# Antibody Fv designs against an ABM domain-containing protein

Target, an ABM domain-containing protein: MADQQPLEPADQQPAEPADQQPAEPAVQQPAVVRMWTGVVRTADVDDYAHYVETTGMTAYRATPGNLDAWLLTRDLGDGRTEVTTVSRWRSLADITAFAGPDAEKAVFYPDDDRWLIERDERVRHYRQVGATPV

Starting Fv, with heavy and light chains each numbered sequentially: VH: QVQLVESGGGVVQPGRSLRLSCASSGFTFSDYNFHWVRQPPGKGLEWVAFIWFSGAIKYYSDSVKGRFTISRDNSKNTVYLQMNSLRAEDTALYYCARSEYGDRPFIGLHYWGQGTLVTVSS VL: EIVLTQSPSSLSASVQDRVTITCRASQVIYKFLAWFQQKPGKAPKLLIYAADKLQSGVPSRFRGSGSGTDFTLTISSLQPEDFATYYCQQLLGTSHTFGGGTKVDIK

Co-folded model of the target and the binder:
């Protein structure tokens, strides 16, 4: 495999010319992480994940202010599997454009009742700390 | 009690623009998603556009992407369809329809207006 | 976009006949399917939502069934007020397309 030489570091563009007043980095607000967990039968997990991708995850990614979104699964070992949706957002205000004024209210789709054995009725939001730069 | 009333239709030449309005009453407007659906004379229903209750999410059929814009003003309880670069094939009766909100989006279009006719001809 | 193919495009039937209309999706749409009735000069009326749930106020002779890609609307005993055009609509994802319609005429 060809070894890709790291690009020569471009000189860091001066963030500020002389005389620029330093600005507080208000635009670097910590991301808000939204997490919801449900439980499905393990035999259904692949189908349910595809269903969630085409419903809730599509809506997340279509909402302005969404940074990214993905699914996690955890086999509970008893024929059940947890499915957790994780999404990152610029702000809680951006989440309300998806979820409405009560950001903690979960949004469910018509077939959710077919799949879900257990579910969070309330969605939790977290301030991201120690974020890895991209 | 729920009412949806479309307006703004008319006869226009190809290449021109029109803006349709859907005024609503009898419910909390900001709780609901909306669609525009059109029906060319003598033909079937064609979905046109969708808007989320907040206005943040919008979807368009391939036939109108880049030409039509759906929007809403929650302070006026009104949904809009801005139609640019109109073509003869856009001639149709345009319906506004409300879908449900909350934890059950996309279950159906229960309430419809009477429609507003758009005719695109030279 | 997801294509919905309705069959037949038209049919003739008598009062009290059992009528079956099908809607086939070009990909899996789970139960994101609705059925509508439309009479000339009127807006469509929702009959069935979520593939098989009867909308409030709709007579029980209407029944929706199916999931995935193959869906059916059945009218168990056709009544005079049921002569109309019927449409399916899918509501999955970012496109909410309609089928081409099925006209049910009096024989």
């Amino acid at each position: 495999m060809a070894d890709q030489q790291p690009l020569e570091p471009a000189d860091q563009q001066p963030a500020e010319p002389a005389d620029q007043q330093p600005a507080e980095p208000a635009v670097q607000q910590p991301a808000v992480v939204r997490m919801w967990t449900g439980v499905v039968r393990t035999a259904d997990v692949d189908d349910y994940a595809h269903y969630v991708e085409t419903t809730g995850m599509t809506a997340y990614r279509a909402t302005p202010g969404n940074l990214d979104a993905w699914l996690l699964t955890r086999d509970l070992g008893d024929g059940r599997t947890e499915v957790t949706t994780v999404s990152r957002w610029r702000s809680l205000a951006d989440i309300t454009a998806f979820a409405g004024p009560d950001a903690e209210k979960a949004v469910f789709y018509p077939d959710d009742d077919r799949w879900l054995i257990e579910r969070d009725e309330r969605v939790r939001h977290y301030r991201q700390v120690g974020a890895t730069p991209v | 009690q729920v009412q949806l009333v479309e307006s703004g239709g008319g006869v226009v030449q190809p290449g021109r623009s029109l803006r349709l309005s859907c005024a609503s009453s009898g419910f909390t407007f900001s709780d609901y998603n909306f669609h525009w659906v059109r029906q060319p004379p003598g033909k079937g229903l064609e979905w046109v556009a969708f808007i989320w209750f907040s206005g943040a999410i919008k979807y368009y059929s391939d036939s109108v992407k880049g030409r039509f814009t759906i929007s809403r003003d929650n302070s006026k309880n009104t949904v809009y369809l801005q139609m640019n670069s109109l073509r003869a094939e856009d001639t149709a009766l345009y319906y506004c329809a409300r879908s449900e909100y909350g934890d059950r989006p996309f279950i159906g279009l229960h309430y419809w207006g009477q429609g507003t006719l758009v005719t695109v001809s030279s | 976009e997801i294509v919905l193919t309705q069959s037949p495009s038209s049919l003739s039937a008598s009062v009290q006949d059992r009528v079956t209309i099908t809607c086939r999706a070009s990909q899996v749409i789970y139960k994101f399917l609705a059925w509508f009735q439309q009479k000339p000069g009127k807006a469509p009326k929702l009959l069935i939502y979520a593939a098989d749930k009867l909308q409030s106020g709709v007579p029980s002779r209407f029944r929706g069934s199916g999931s995935g890609t193959d869906f059916t609307l059945t009218i168990s005993s056709l009544q005079p007020e049921d002569f109309a055009t019927y449409y399916c609509q899918q509501l999955l994802g970012t496109s909410h397309t309609f089928g081409g319609g099925t006209k049910v005429d009096i024989k």

All structures and binding outcomes described here were predicted by computation, and none was measured.

## Heavy W52->N

Swapping heavy W52 for asparagine was strongly disfavored by the calculation. In CDR-H2 of the starting design, the tryptophan lay against target A59 and F98 and hydrogen-bonded to the F98 backbone. With asparagine, the antibody could not be placed reliably on the target. Asparagine can also donate a hydrogen bond, but it is much shorter and has no broad nonpolar face, so the reach and packing of the indole probably both mattered. The starting design remained the current lead.

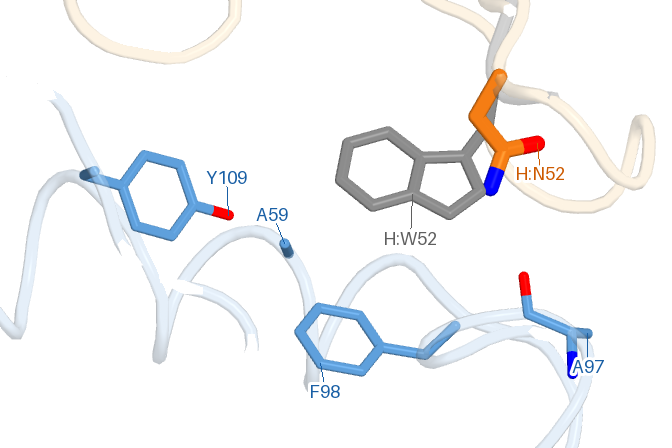
Heavy W52->N, laid onto the earlier pose near target A59, A97, F98 and Y109, with the old side chain gray, the new one orange and target residues blue. Dashes in these pictures mark polar contacts in a single prediction; the description keeps to bonds found in a majority of the models.

## Heavy Y59->D

Heavy Y59->D gave a far poorer predicted binder and was dropped. This CDR-H2 tyrosine had only grazed T58, A59 and A62 on a target helix, yet no dependable pose emerged with aspartate in its place. Such light contacts hardly explained the size of the loss. The ring may have supported neighboring antibody residues, or a carboxylate may have been unwelcome beside this uncharged patch.

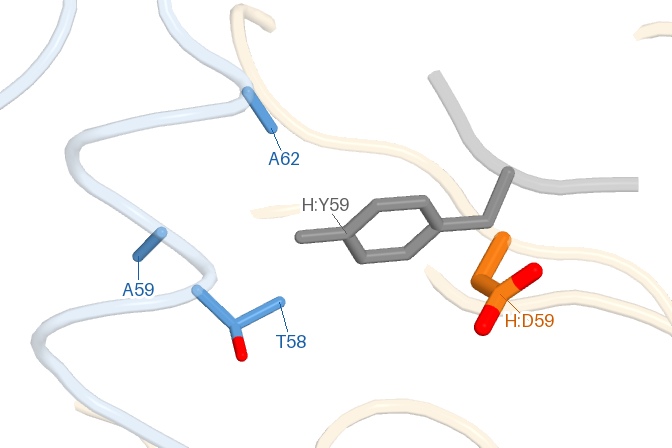
Heavy Y59->D beside target T58, A59 and A62.

## Light K31->R

The swap of light K31 to arginine was predicted to be beneficial. The lysine, in CDR-L1, rested on target D111 and hydrogen-bonded to it through its own backbone. Arginine kept both interactions and also packed against target R114, although that brought like charges close together. A larger side chain with a flat end may have gained enough contact to outweigh the repulsion. This design became the current lead.

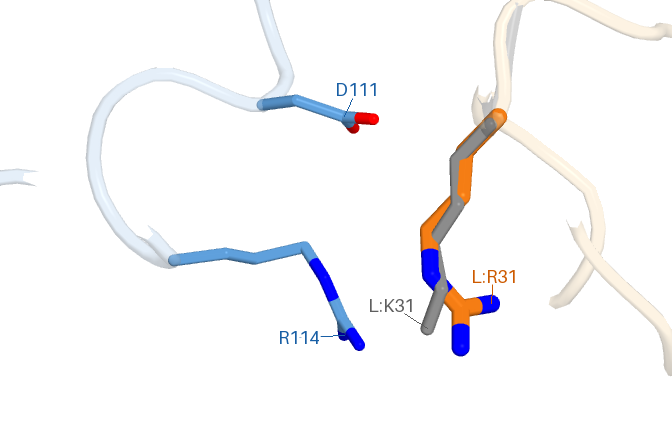
Light K31->R with target D111 and R114.

## Light L92->G

Light L92->G was expected to hurt binding. The CDR-L3 leucine packed against T54 on a target helix, whereas glycine made no lasting contact. Elsewhere, heavy F53 picked up contact with target A99 and light R31 formed a salt bridge with target D111, but these gains evidently fell short. Removing the side chain probably left the threonine uncovered and may also have loosened the loop. Leucine stayed.

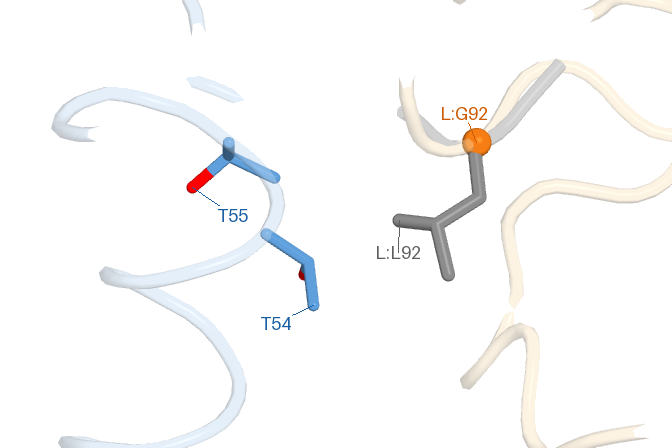
Light L92->G near target T54 and T55.

## Heavy F53->W

Tryptophan in place of heavy F53 was computed to be unfavorable, so the current lead stood. Both rings lay against G100 in a target loop, and the contacts did not explain the difference. Glycine leaves its backbone exposed for a flat ring to cover, but the larger indole found no new partner and may have been harder to accommodate in CDR-H2.

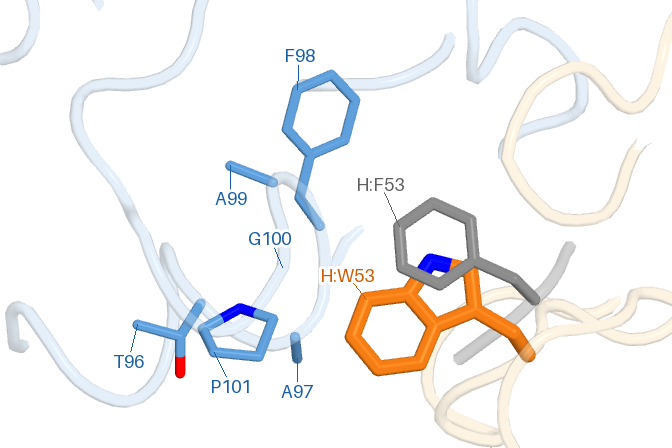
Heavy F53->W beside the target stretch from T96 to P101, including G100.

## Heavy F53->E

Heavy F53->E was predicted to be highly deleterious. The phenylalanine's contact with target G100 gave way to a complex with no trustworthy pose. Glutamate offers no ring to lay on the backbone, and its charge would be costly to shield from water there. Together with the tryptophan result, this suggested a preference for a nonpolar ring of moderate size, and phenylalanine was retained.

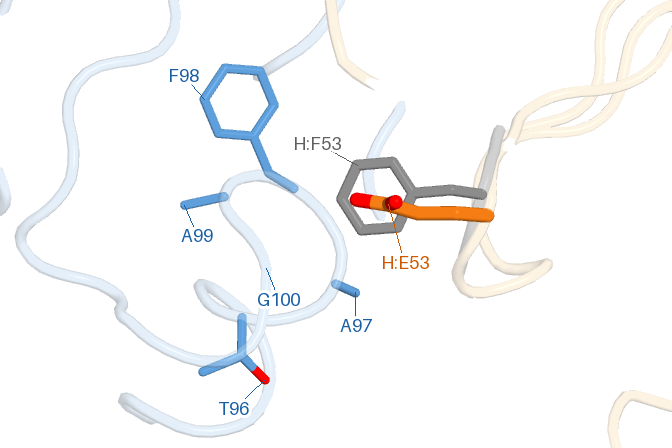
Heavy F53->E, laid onto the earlier pose near target T96, A97, F98, A99 and G100.

## Light L92->S

Serine at light position 92 made a poorer predicted binder than the current lead. Where leucine had packed on target T54, serine only brushed it, and light Y30 lost its hydrogen bond to target H50. As with glycine, the likely shortcoming was too little nonpolar reach, for which a hydroxyl was no substitute. The swap was not kept.

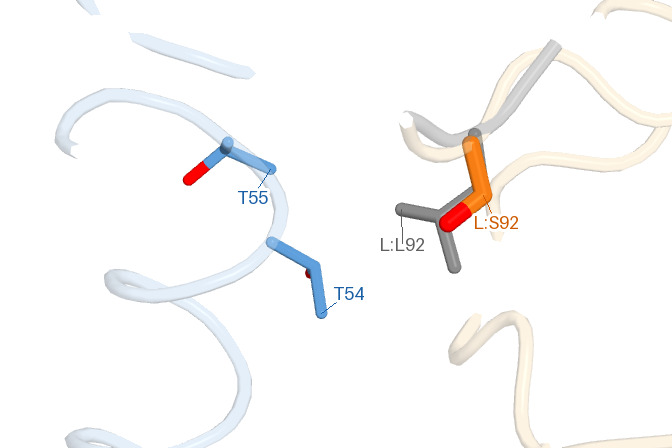
Light L92->S near target T54 and T55.

## Light F32->S

The calculation favored light F32->S. This CDR-L1 phenylalanine had packed against target Y51, T55, Y109 and P110, while serine made only glancing contact with Y51. Its neighbors changed as well. Light Y30 gave up a hydrogen bond to the backbone of target Y51, formed one to the backbone of target D47 and packed on that residue, and light L92 gained contact with target Y51.

One reading was that the bulky ring, for all its contacts, had kept the surrounding residues from settling against the target helix. The design carrying light R31 and S32 became the current lead.

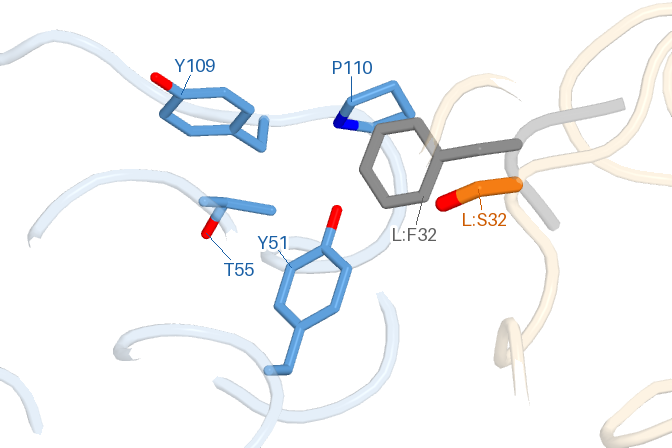
Light F32->S among target Y51, T55, Y109 and P110.

## Heavy I107->F and light S32->A

Together, heavy I107->F and light S32->A were predicted to be neutral. In CDR-H3, phenylalanine kept the isoleucine's contact with target P110 and added target Y109, while the light-chain alanine lost the serine's faint touch on target Y51. The salt bridge between heavy R104 and target D113 disappeared, as did the packing and hydrogen bond of light Y30 with target D47. Gains and losses may have canceled, but the effects of the swaps could not be separated. Neither was carried forward.

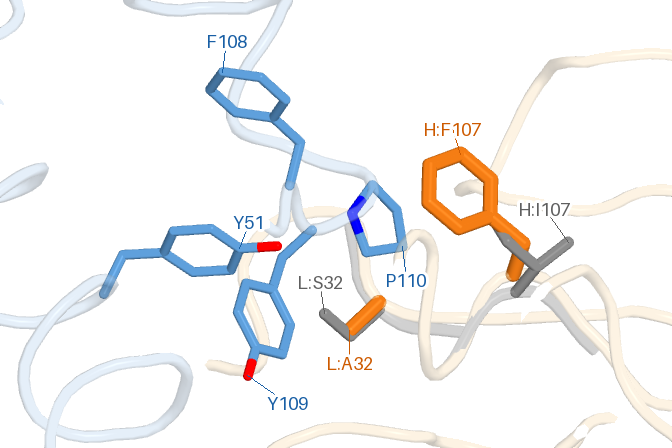
Heavy I107->F and light S32->A with target Y51, F108, Y109 and P110.

## Light L92->V

Shortening light L92 to valine was disfavored by the calculation. In the current lead, leucine packed on both Y51 and T54 of the target. Valine hardly reached T54, and light Y30 lost its hydrogen bond to the target D47 backbone. Since glycine, serine and valine all fell short, being nonpolar seemed insufficient without leucine's length. Leucine was kept.

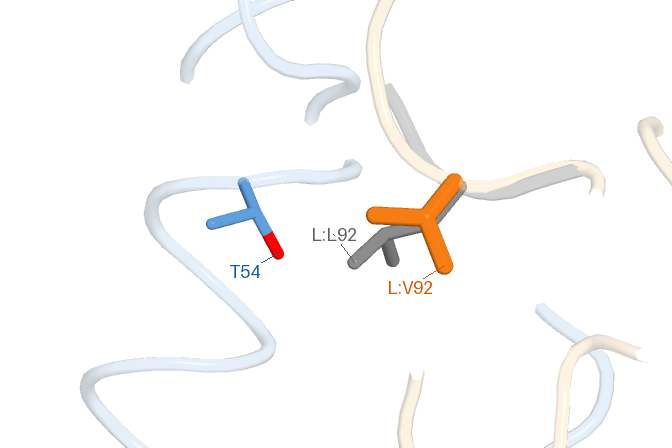
Light L92->V beside target T54, with the old binder laid onto the new pose.

## Heavy I107->L and light R31->Y

Combining heavy I107->L with light R31->Y produced a better predicted binder. Leucine packed on target P110 just as isoleucine had. Tyrosine preserved the backbone hydrogen bond to target D111 and the packing on D111 and R114, without putting a positive charge next to R114. Relief of that repulsion was a plausible explanation, but a better fit of the leucine could also have contributed, and neither swap was tested alone. Both joined light S32 in the current lead.

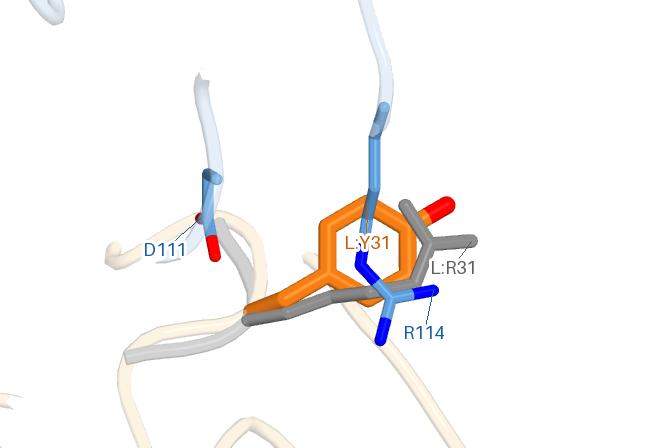
Light R31->Y with target D111 and R114, the old binder laid onto the new pose.

## Light Y31->F

Light Y31->F was computed to make no real difference. Phenylalanine reproduced the tyrosine's packing on target D111 and R114, along with the backbone hydrogen bond to D111. Farther away, heavy D103 gained a backbone-to-backbone hydrogen bond with target F108. The tyrosine hydroxyl therefore appeared dispensable, with the ring supplying the useful contact. The current lead kept tyrosine.

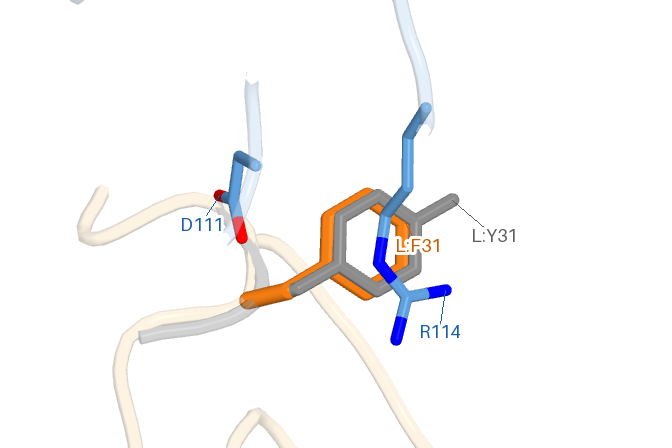
Light Y31->F with target D111 and R114.

## Light S32->F

Returning light S32 to phenylalanine was expected to hurt binding severely. Serine had only skimmed target Y51 and D111, and the ring again packed on target Y51, T55 and P110. Light Y30 recovered its hydrogen bond to the target Y51 backbone but lost its packing on D47, and light L92 lost contact with target Y51. This largely reversed the earlier rearrangement, supporting the inference that bulk here interfered with the neighbors. Serine stayed.

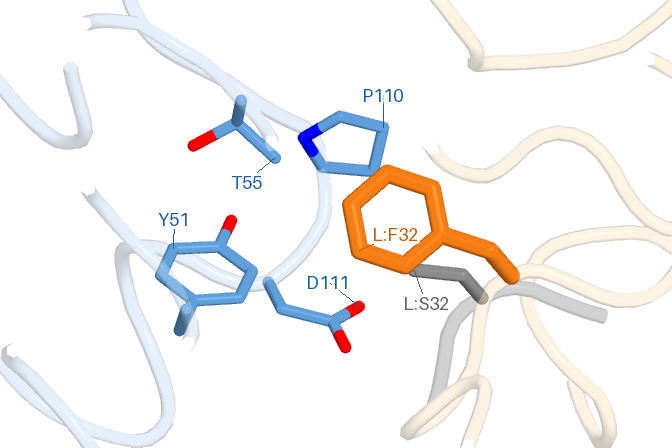
Light S32->F among target Y51, T55, P110 and D111.

## Heavy D103->T

The prediction for heavy D103->T was essentially neutral. The CDR-H3 aspartate formed a salt bridge with K105 in a target loop. Threonine instead packed on target K105 and V107 and made a backbone-to-backbone hydrogen bond with target F108. These interactions apparently compensated for the charge pair, which may have been worth little if exposed to water. The current lead was unchanged.

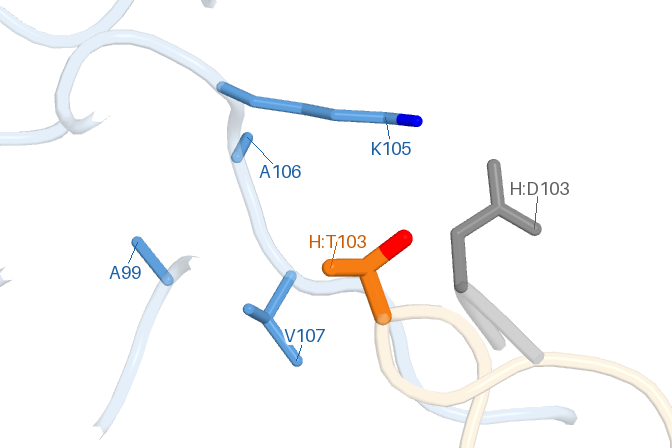
Heavy D103->T near target A99, K105, A106 and V107.

## Heavy G55->V

Heavy G55->V was computed to be very unfavorable and was set aside. Neither residue made a persistent contact with the target, so the interface offered no direct explanation. Glycine can adopt backbone angles that are strained for a branched residue such as valine. The swap may thus have distorted the CDR-H2 turn that presented heavy W52, F53, S54 and I57.

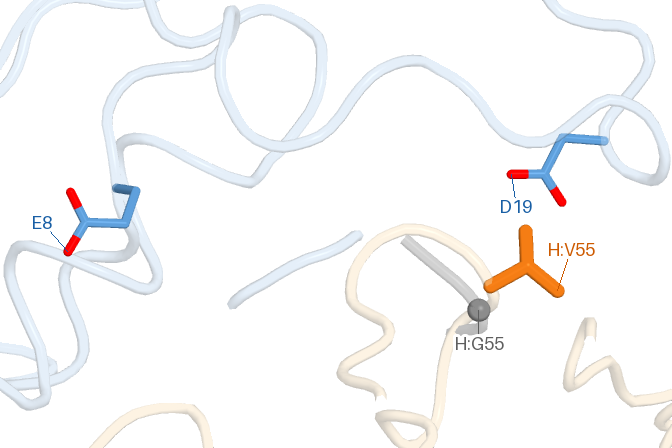
Heavy G55->V with target E8 and D19.

## Heavy I57->R

Arginine in place of heavy I57 yielded a much poorer predicted binder. It touched the same target residues as the isoleucine, A59, A62 and T63, but the antibody's pose shifted. This small, uncharged patch at the end of a helix probably suited a compact hydrophobic side chain better than a long, charged one. The CDR-H2 isoleucine was retained.

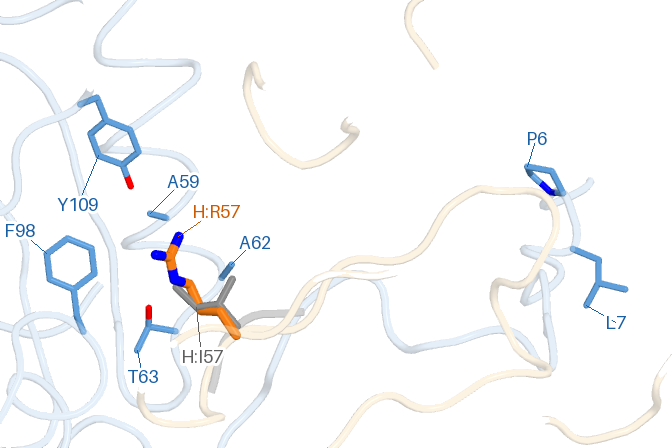
Heavy I57->R near target A59, A62 and T63, with P6, L7, F98 and Y109 also drawn.

## Heavy P105->D and light D52->W

The pairing of heavy P105->D and light D52->W was strongly disfavored by the calculation. The CDR-H3 proline had packed on target V107 and Y109, whereas aspartate held no steady contact. In CDR-L2, tryptophan replaced a salt bridge to target R114 with only a marginal touch.

The pose moved, breaking the salt bridge from heavy D103 to target K105 and the backbone hydrogen bond from light A50 to target R114. Light K53 no longer sat near the like charge of R114, and heavy Y101 gained a hydrogen bond to the target A99 backbone, but these changes did not compensate. Either swap could have driven the loss, and neither was kept.

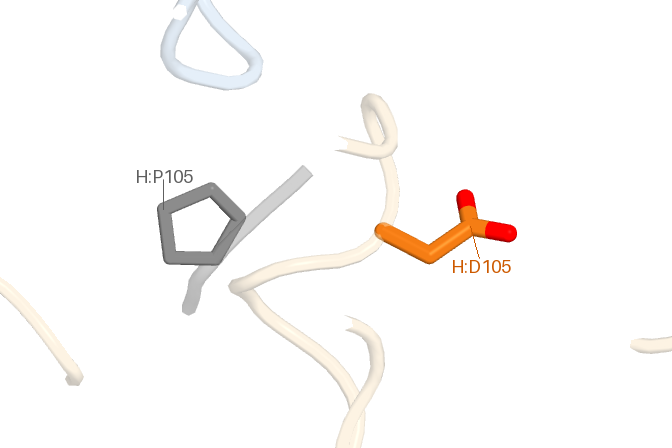
Heavy P105->D, with the old binder laid onto the new pose and no target residue close enough to be drawn.

## The best design

The best design carried heavy I107->L, light K31->Y (by way of arginine) and light F32->S. It was a far better predicted binder than the starting Fv, and its interface was modelled with confidence.

Its sequence: VH: QVQLVESGGGVVQPGRSLRLSCASSGFTFSDYNFHWVRQPPGKGLEWVAFIWFSGAIKYYSDSVKGRFTISRDNSKNTVYLQMNSLRAEDTALYYCARSEYGDRPFLGLHYWGQGTLVTVSS VL: EIVLTQSPSSLSASVQDRVTITCRASQVIYYSLAWFQQKPGKAPKLLIYAADKLQSGVPSRFRGSGSGTDFTLTISSLQPEDFATYYCQQLLGTSHTFGGGTKVDIK

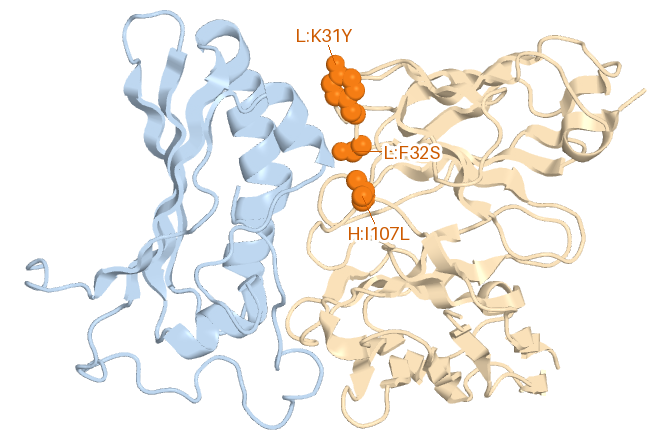
The whole final complex, with the target pale blue, the binder pale orange and the side chains that differ from the start as orange spheres.

## What this target wants from a binder

The predictions favored keeping CDR-H2 intact: heavy W52 for packing and backbone hydrogen bonding around target F98, heavy F53 over target G100, and the compact heavy I57 on target A59, A62 and T63. Heavy G55 and Y59 mattered despite making little or no contact. Charged replacements at heavy 53, 57 and 59 were all strongly disfavored.

In CDR-H3, heavy P105, F106 and L107 provided nonpolar cover for target V107, Y109 and P110. Salt bridges ran from heavy D103 to target K105, heavy R104 to target D113 and light D52 to target R114, although threonine served about equally well at heavy 103. Swapping heavy P105 to aspartate together with light D52 to tryptophan was predicted to be very costly.

On the light chain, the calculation favored a small residue at 32, which apparently let Y30 settle against target D47, H50 and Y51, and preferred leucine to shorter side chains at 92, facing target Y51 and T54. At light 31, either tyrosine or phenylalanine suited target D111 and R114. The predictions argued against phenylalanine at light 32, even though it touched more of the target than serine did.